Recognition of a MoaD/ThiS family protein by an antibody Fv

A surface rich in glycine and alanine offers an antibody few side chains to grasp. This site on a MoaD/ThiS family protein from Methanomicrobiales posed that problem, with small residues and charged ones mixed across a loop and its neighbouring helices. All structures and outcomes described here were computed, and none was confirmed by experiment.

Target sequence: MPERNKRGNNVIKIRIRAFARFREIFGEETELSVPDGTTLAGALAEFAARSPEGRGALYEPGGALHRYVVLMKNGARIGHASAGADVLREGDELVVYPPVAGG

Starting antibody: VH: EVQLVESGGGLVQPGGSLRLSCAASGFTFSSYDMNWVRQAPGKGLEWVSYISSSSRYIYYADSVKGRFTISRDNAKNSLYLQMNSLRAEDTAVYYCARLYPFKRGGILFGYFDYWGQGTLVTVSS VL: DIVMTQSPLSLPVTPGEPASISCRSSQSLLYIAGYNLLDWYLQKPGQSPQLLIYLASKRASGVPDRFSGSGSGTDFTLKISRVEAEDVGVYYCMQLYNLFTFGQGTRLEIK

Here is the predicted structure of the unmutated complex.
């Protein structure tokens, strides 16, 4: 049976891995339980809220993701525009990192 | 009741300095990002500066960068703006404004929900 | 830098008549899931600004339903279906996609 949150809704478990300076802020790996139907963008918002520094690390003051944030899902890069429609499934692995400098 | 009260405005000569304060009450100040917004007499609104709840993230409008410093003291529920090297074009009413965070469709957003009454800064010879 | 341009800058209106205010952004404000990062604020005479509309089309708490916002991308409109005397003031759009930028303001007056 799928797990349920406090309101009896089904939940899924996902993993979020953070690299570079994001690892220092969020830790290397986080397991997150989110409602079934949660999008990648929604999971990122929950993830950012776990740390006082988390929101500013990923988001502009007005709420937009910083343009430099790289998102991966199950090994594939996901564009910011797609993150709002990318519905997550049980066991999905997300990766967040800043772009590495060339060379 | 949420209240934001600015103080510290006054008359200052070009090249001078002034420190503005914004006293917050009626909410958990340490949980909110804060901003300064100014309005020159008879003119429109201009965003000046932002500080995150932890002071970790700070931004300035290009027109004030290098001259103004935003800070906060969460233990005193207070927001500050240190203004140095003042110019005539800095003459304005200065408002502090709270940035309210919310989610819609699982996505994070914000808007300015509370503003103080403003404090007038006049930069004149 | 994102430039916000409002028109008209001055808007005299007869009470009971509609009013329309345009706001144009130099860059698209369309964000994730179709949300536009554009707010409208009203500053009544002698008062501090107050939020009217957020996410281009959502009315803030306590704002009458005669106020509506529409538009997407670079072109946005605030409409007042029937202007009342209490609607006098200066209306500002504001982008919040990259920091914050206000339009120049539209002064609404009763003629």
């Amino acid at each position: 049976m799928p797990e349920r949150n406090k309101r009896g809704n089904n939940v899924i478990k996902i993993r979020i891995r953070a690299f570079a300076r994001f690892r220092e802020i969020f830790g290397e790996e986080t397991e997150l339980s989110v409602p079934d139907g949660t999008t990648l963008a929604g999971a990122l918002a929950e993830f950012a809220a776990r740390s006082p520094e988390g929101r500013g690390a990923l988001y502009e003051p007005g709420g937009a993701l910083h343009r430099y944030v790289v998102l991966m899902k199950n090994g594939a890069r996901i564009g910011h525009a797609s993150a709002g429609a990318d519905v997550l499934r049980e066991g999905d692995e997300l990766v967040v990192y800043p772009p590495v400098a060339g060379g | 009741e949420v209240q934001l009260v600015e103080s510290g405005g006054g008359l200052v000569q070009p090249g001078g300095s002034l420190r503005l304060s914004c006293a917050a009450s009626g909410f958990t100040f340490s949980s909110y990002d804060m901003n300064w917004v100014r309005q020159a007499p008879g003119k429109g609104l201009e965003w000046v500066s932002y500080i995150s709840s932890s002071s970790r993230y700070i931004y300035y409008a290009d027109s004030v960068k290098g001259r103004f410093t935003i800070s906060r003291d969460n233990a005193k529920n207070s927001l500050y703006l240190q203004m140095n090297s003042l110019r005539a074009e800095d003459t304005a009413v200065y408002y502090c404004a709270r940035l309210y965070p919310f989610k819609r469709g699982g996505i994070l957003f914000g808007y300015f929900d509370y503003w103080g009454q403003g404090t007038l800064v006049t930069v004149s010879s | 830098d994102i430039v916000m341009t409002q028109s008209p800058l001055s808007l005299p209106v007869t009470p009971g008549e509609p009013a329309s205010i345009s706001c144009r952004s130099s860059q698209s404000l369309l964000y994730i899931a179709g949300y536009n990062l554009l707010d409208w604020y009203l500053q009544k005479p002698g008062q501090s600004p107050q939020l009217l509309i957020y996410l281009a089309s959502k009315r803030a708490s306590g704002v009458p339903d005669r106020f509506s916002g529409s538009g997407s991308g670079t072109d946005f409109t605030l409409k007042i279906s029937r202007v009342e005397a209490e609607d006098v003031g200066v209306y500002y759009c504001m982008q919040l996609y990259n920091l914050f930028t206000f339009g120049q303001g539209t002064r609404l007056e009763i003629k």

Numbering is sequential along each chain. Antibody residues are marked heavy-chain or light-chain, and the rest belong to the target. Each round mutated the best design so far, called the parent sequence.

In round one, introducing light-chain L96E was predicted to lower binding sharply. The CDR-L3 leucine had rested against target G62, and the variant could not be placed reliably. A carboxylate probably fared badly beside a glycine, which offered no countercharge.

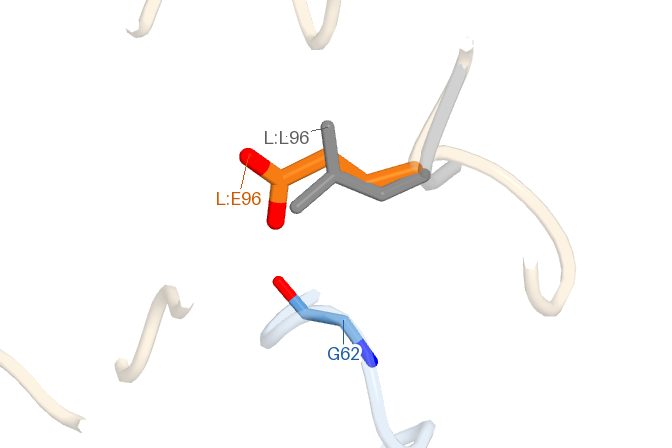
Light-chain L96E near target G62, overlaid on the parent's pose, with the old side chain gray, the new one orange and the target blue. Only one of the repeated predictions is pictured each time, with dashes for its possible hydrogen bonds; the text goes by what most predictions agree on, which may be fewer bonds.

When light-chain N98R was introduced in round two, predicted binding improved. The CDR-L3 asparagine had only grazed target E60, whereas the longer, positive arginine formed a salt bridge with it. The light-chain L99 backbone also gained a hydrogen bond to E60, and heavy-chain L99 met P61. The mutation was kept.

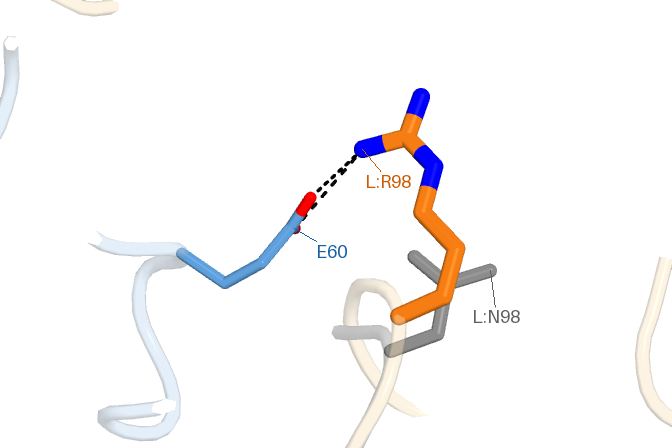
Light-chain N98R beside target E60.

Round three combined heavy-chain Y57F, L108Q and F109L with light-chain I32L, making modelled binding stronger. In CDR-H2, heavy-chain F57 still covered target E53, G56 and A57, without tyrosine's hydrogen bonds to the backbone. In CDR-H3, heavy-chain Q108 retained R55 but released A45 and Y59, while heavy-chain L109 settled against G63. Light-chain L32 in CDR-L1 kept A41 and exchanged H80 for A83 and G84. A closer fit to small residues may have outweighed the loss of a salt bridge between heavy-chain K103 and E46. All four entered the parent sequence, their separate contributions unknown.

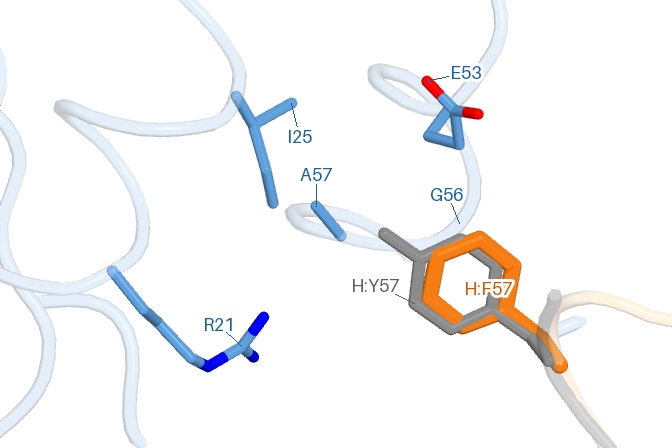
Heavy-chain Y57F with target E53, G56 and A57.

In round four, heavy-chain F57Y and Q108W made for a far worse predicted binder. Tyrosine recovered its hydrogen bonds, tryptophan bonded to the target A45 backbone, and the E46 salt bridge returned. However, heavy-chain L109 left G63 and light-chain L32 left A41. The bulky indole may have displaced packing that mattered more than the added bonds.

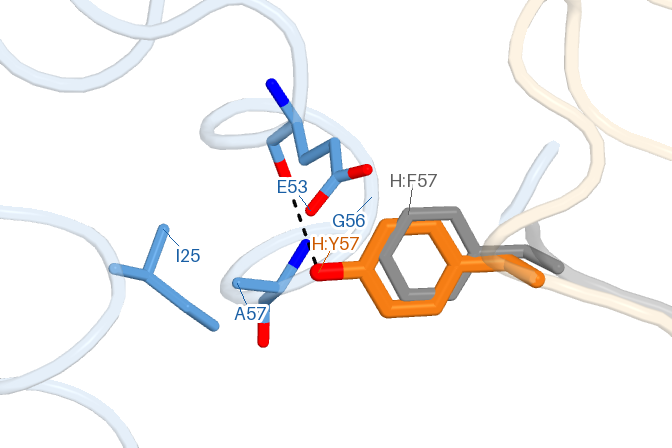
Heavy-chain F57Y with target E53, G56 and A57.

The round five variant, bearing heavy-chain Y50E and light-chain L32W, A33V and L96S, was expected to stick far less well than the parent sequence. No dependable pose emerged. The replaced side chains had covered target P61, G62 and the patch around A41, so lost nonpolar contact and crowding were both plausible causes.

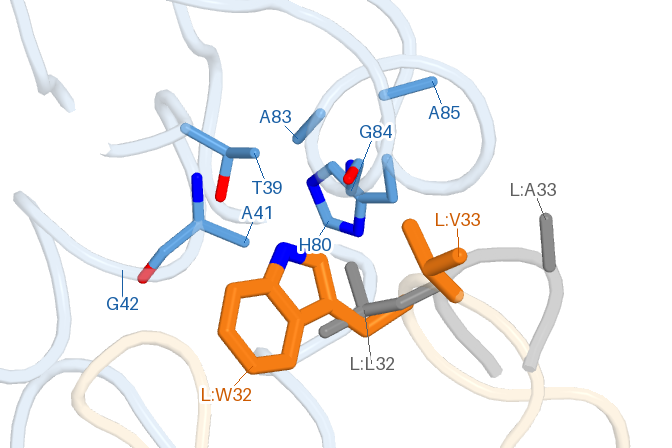
Light-chain L32W and A33V overlaid on the parent's pose near target A41, H80, A83 and G84.

Round six examined heavy-chain Y50R with light-chain L96F, and the result was a large predicted loss. The antibody adopted a different pose, in which arginine found no lasting partner and phenylalanine merely brushed target K13. The former contacts with P61 and G62 had probably helped to position the loop.

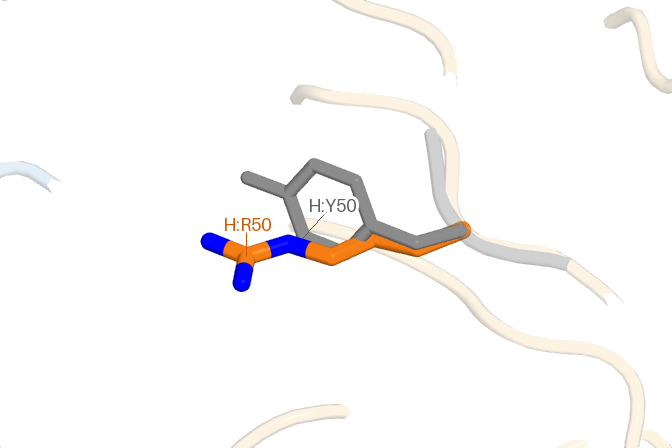
Heavy-chain Y50R, with the parent superimposed on the variant's pose.

Introducing heavy-chain Y50I, Y59N and L109I with light-chain L32F in round seven lowered predicted binding greatly. Both tyrosines had lain against target P61, and aromatic faces generally suit a proline ring. Their removal may explain the loss, although the complex was too uncertain to confirm this.

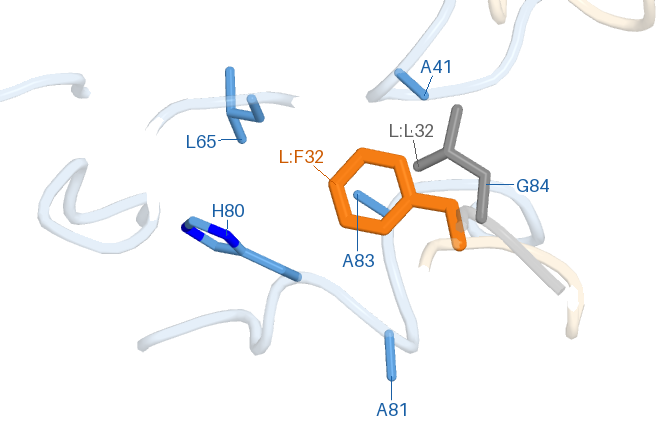
Light-chain L32F among target A41, H80, A83 and G84.

When round eight introduced heavy-chain D33W and light-chain L32F, modelled binding weakened markedly. The CDR-H1 aspartate had formed a salt bridge with target R55. Tryptophan instead lay against R55, G56 and P61, while heavy-chain Y59 and light-chain L99 lost P61, and the phenylalanine lacked leucine's contact with A83. Added bulk apparently could not replace the charge pair and the original fit.

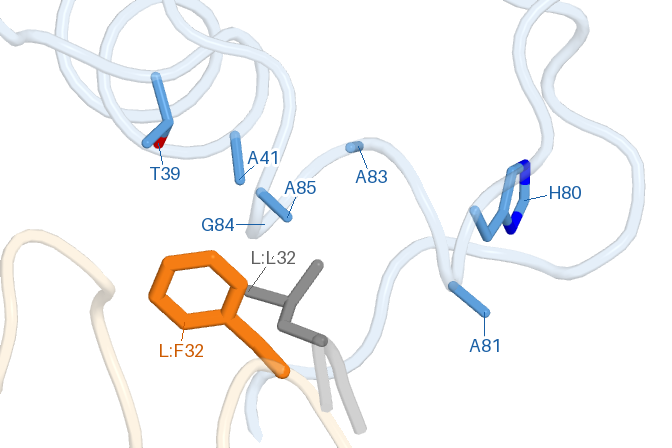
Light-chain L32F with target A41, A81, A83 and G84.

In round nine, heavy-chain R56F and L109N with light-chain L37F and F100L made computed binding much weaker. The heavy-chain mutations removed a salt bridge to target E53 and loosened contact with G63. Light-chain F37 spread from A64 onto G62 and G63, and light-chain L100 retained P61, seemingly without compensating.

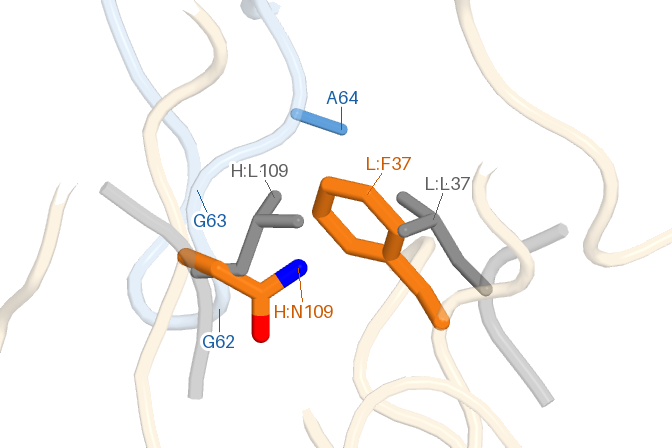
Light-chain L37F and heavy-chain L109N around target G62, G63 and A64.

Round ten's heavy-chain Y50F, I107V and Q108Y with light-chain L99R made for a much poorer predicted binder. Phenylalanine preserved contact with target P61, but arginine gave up both P61 and the hydrogen bond to E60, and valine made no stable contact. Like tryptophan earlier, heavy-chain Y108 reached the A45 backbone while contacts at G63 and A41 disappeared, again suggesting a cost to a large ring there.

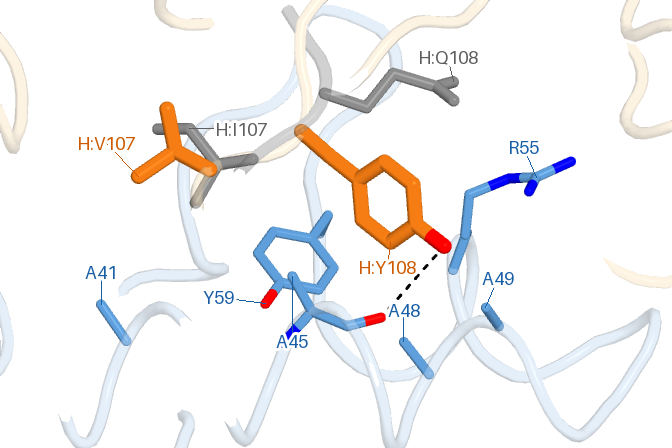
Heavy-chain Q108Y and I107V near target A41, A45, R55 and Y59.

Bearing heavy-chain G110L and light-chain Y31D, the round eleven variant was predicted to hold the target far less well than the parent sequence. Leucine reached target G62, but aspartate surrendered the CDR-L1 tyrosine's packing against A64 and its hydrogen bond to the L65 backbone. CDR-H3 also lost contacts with P61 and G63. Either the missing ring or crowding by leucine could have been responsible.

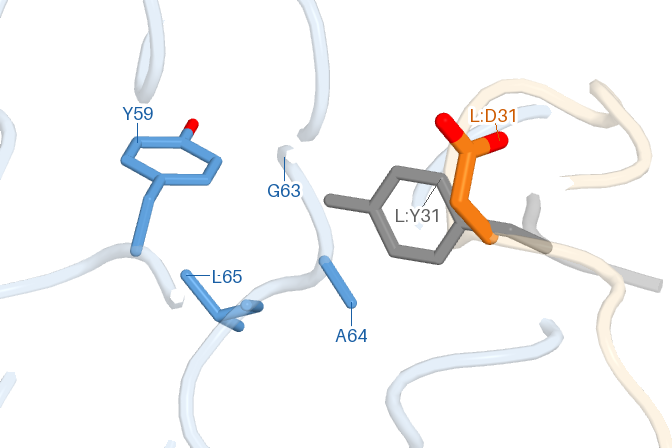
Light-chain Y31D with target G63, A64 and L65.

Round twelve tested heavy-chain F57T and G110A with light-chain L32I and L99G, and the result was a steep computed loss. Alanine met target G62, but threonine scarcely reached the helix that phenylalanine had covered. Glycine kept the backbone bond to E60 while losing P61, and isoleucine traded A41, A83 and G84 for H80. Reduced nonpolar coverage was the likely cost.

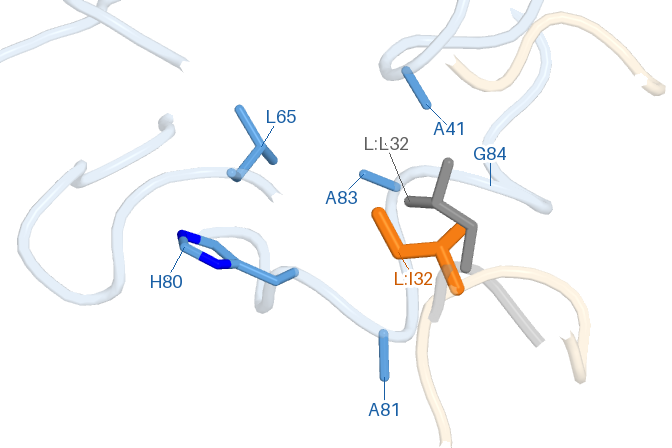
Light-chain L32I near target A41, H80, A83 and G84.

Introducing light-chain L37P alone in round thirteen lowered predicted binding severely. The leucine's contact with target A64 vanished, and new contacts from light-chain R98 did not make up for it. Proline may also have distorted CDR-L1.

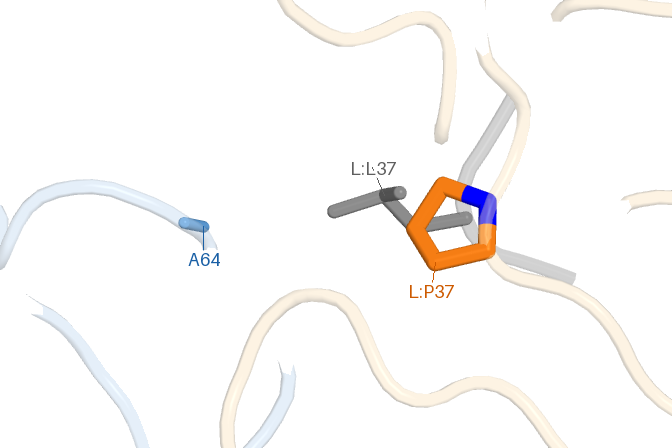
Light-chain L37P beside target A64.

When heavy-chain F57R was introduced in round fourteen, predicted binding weakened. Arginine hydrogen-bonded to the target G56 backbone but no longer covered E53 and A57. A broad ring appeared to suit this helix better than a flexible, charged chain.

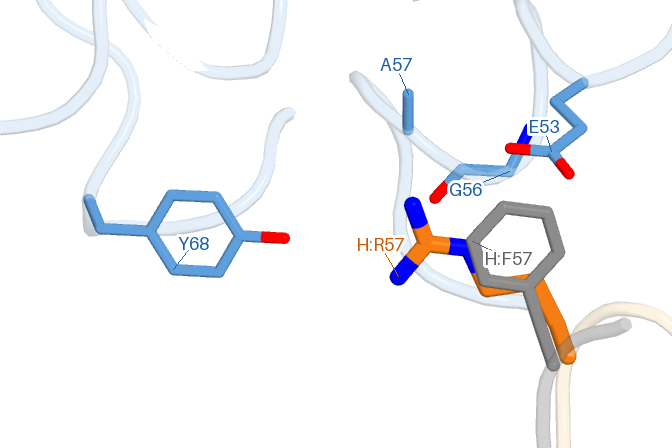
Heavy-chain F57R with target E53, G56, A57 and Y68.

In round fifteen, heavy-chain S54N and G110A made modelled binding stronger. Where the CDR-H2 serine had lacked a steady partner, asparagine hydrogen-bonded to the target P52 backbone. Alanine placed a methyl group against G62, which glycine had hardly reached. Both seemed to fill small gaps, though neither was tested alone, and both were kept.

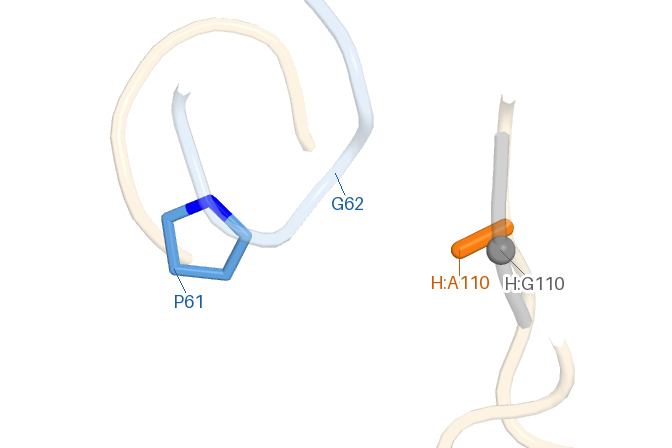
Heavy-chain G110A beside target P61 and G62.

This design was the best overall, with a confidently modelled interface and far better predicted binding than the starting antibody. It carried heavy-chain S54N, Y57F, L108Q, F109L and G110A, and light-chain I32L and N98R.

Final sequence: VH: EVQLVESGGGLVQPGGSLRLSCAASGFTFSSYDMNWVRQAPGKGLEWVSYISSNSRFIYYADSVKGRFTISRDNAKNSLYLQMNSLRAEDTAVYYCARLYPFKRGGIQLAYFDYWGQGTLVTVSS VL: DIVMTQSPLSLPVTPGEPASISCRSSQSLLYLAGYNLLDWYLQKPGQSPQLLIYLASKRASGVPDRFSGSGSGTDFTLKISRVEAEDVGVYYCMQLYRLFTFGQGTRLEIK

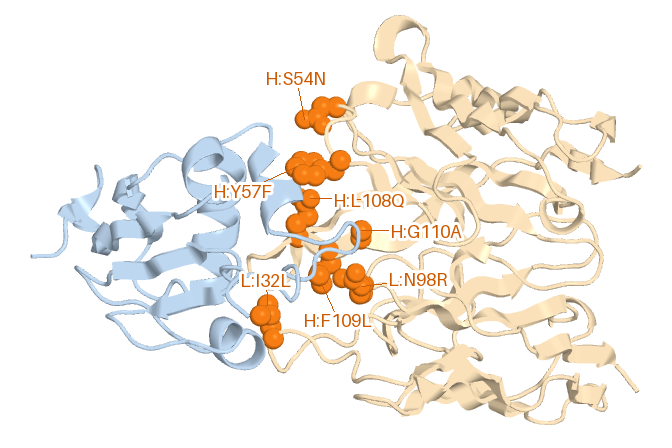
The final complex, with the target pale blue, the antibody pale orange and the mutated side chains as orange spheres.

The predictions favored a close, largely nonpolar enclosure of the target loop from P61 to A64. Heavy-chain Y50, Y59 and L99 and light-chain L99 and F100 surrounded the proline with rings and leucines. Aliphatic light-chain L96 and heavy-chain L109 and A110 met the two glycines, while light-chain Y31 and L37 covered A64. On the flanking helices, the preferred design placed phenylalanine at heavy-chain 57 and leucine at light-chain 32. Its polar contacts paired light-chain R98 with E60, heavy-chain R56 with E53, and heavy-chain N54 with the P52 backbone.

The predictions disfavored a charge at light-chain 96 or heavy-chain 57 and proline at light-chain 37. Less certainly, because the mutations came in groups, they disfavored stripping rings from around the loop or adding large ones at heavy-chain 33 and 108 or light-chain 32. Extra hydrogen bonds accompanied a predicted gain only when the packing around the loop was preserved.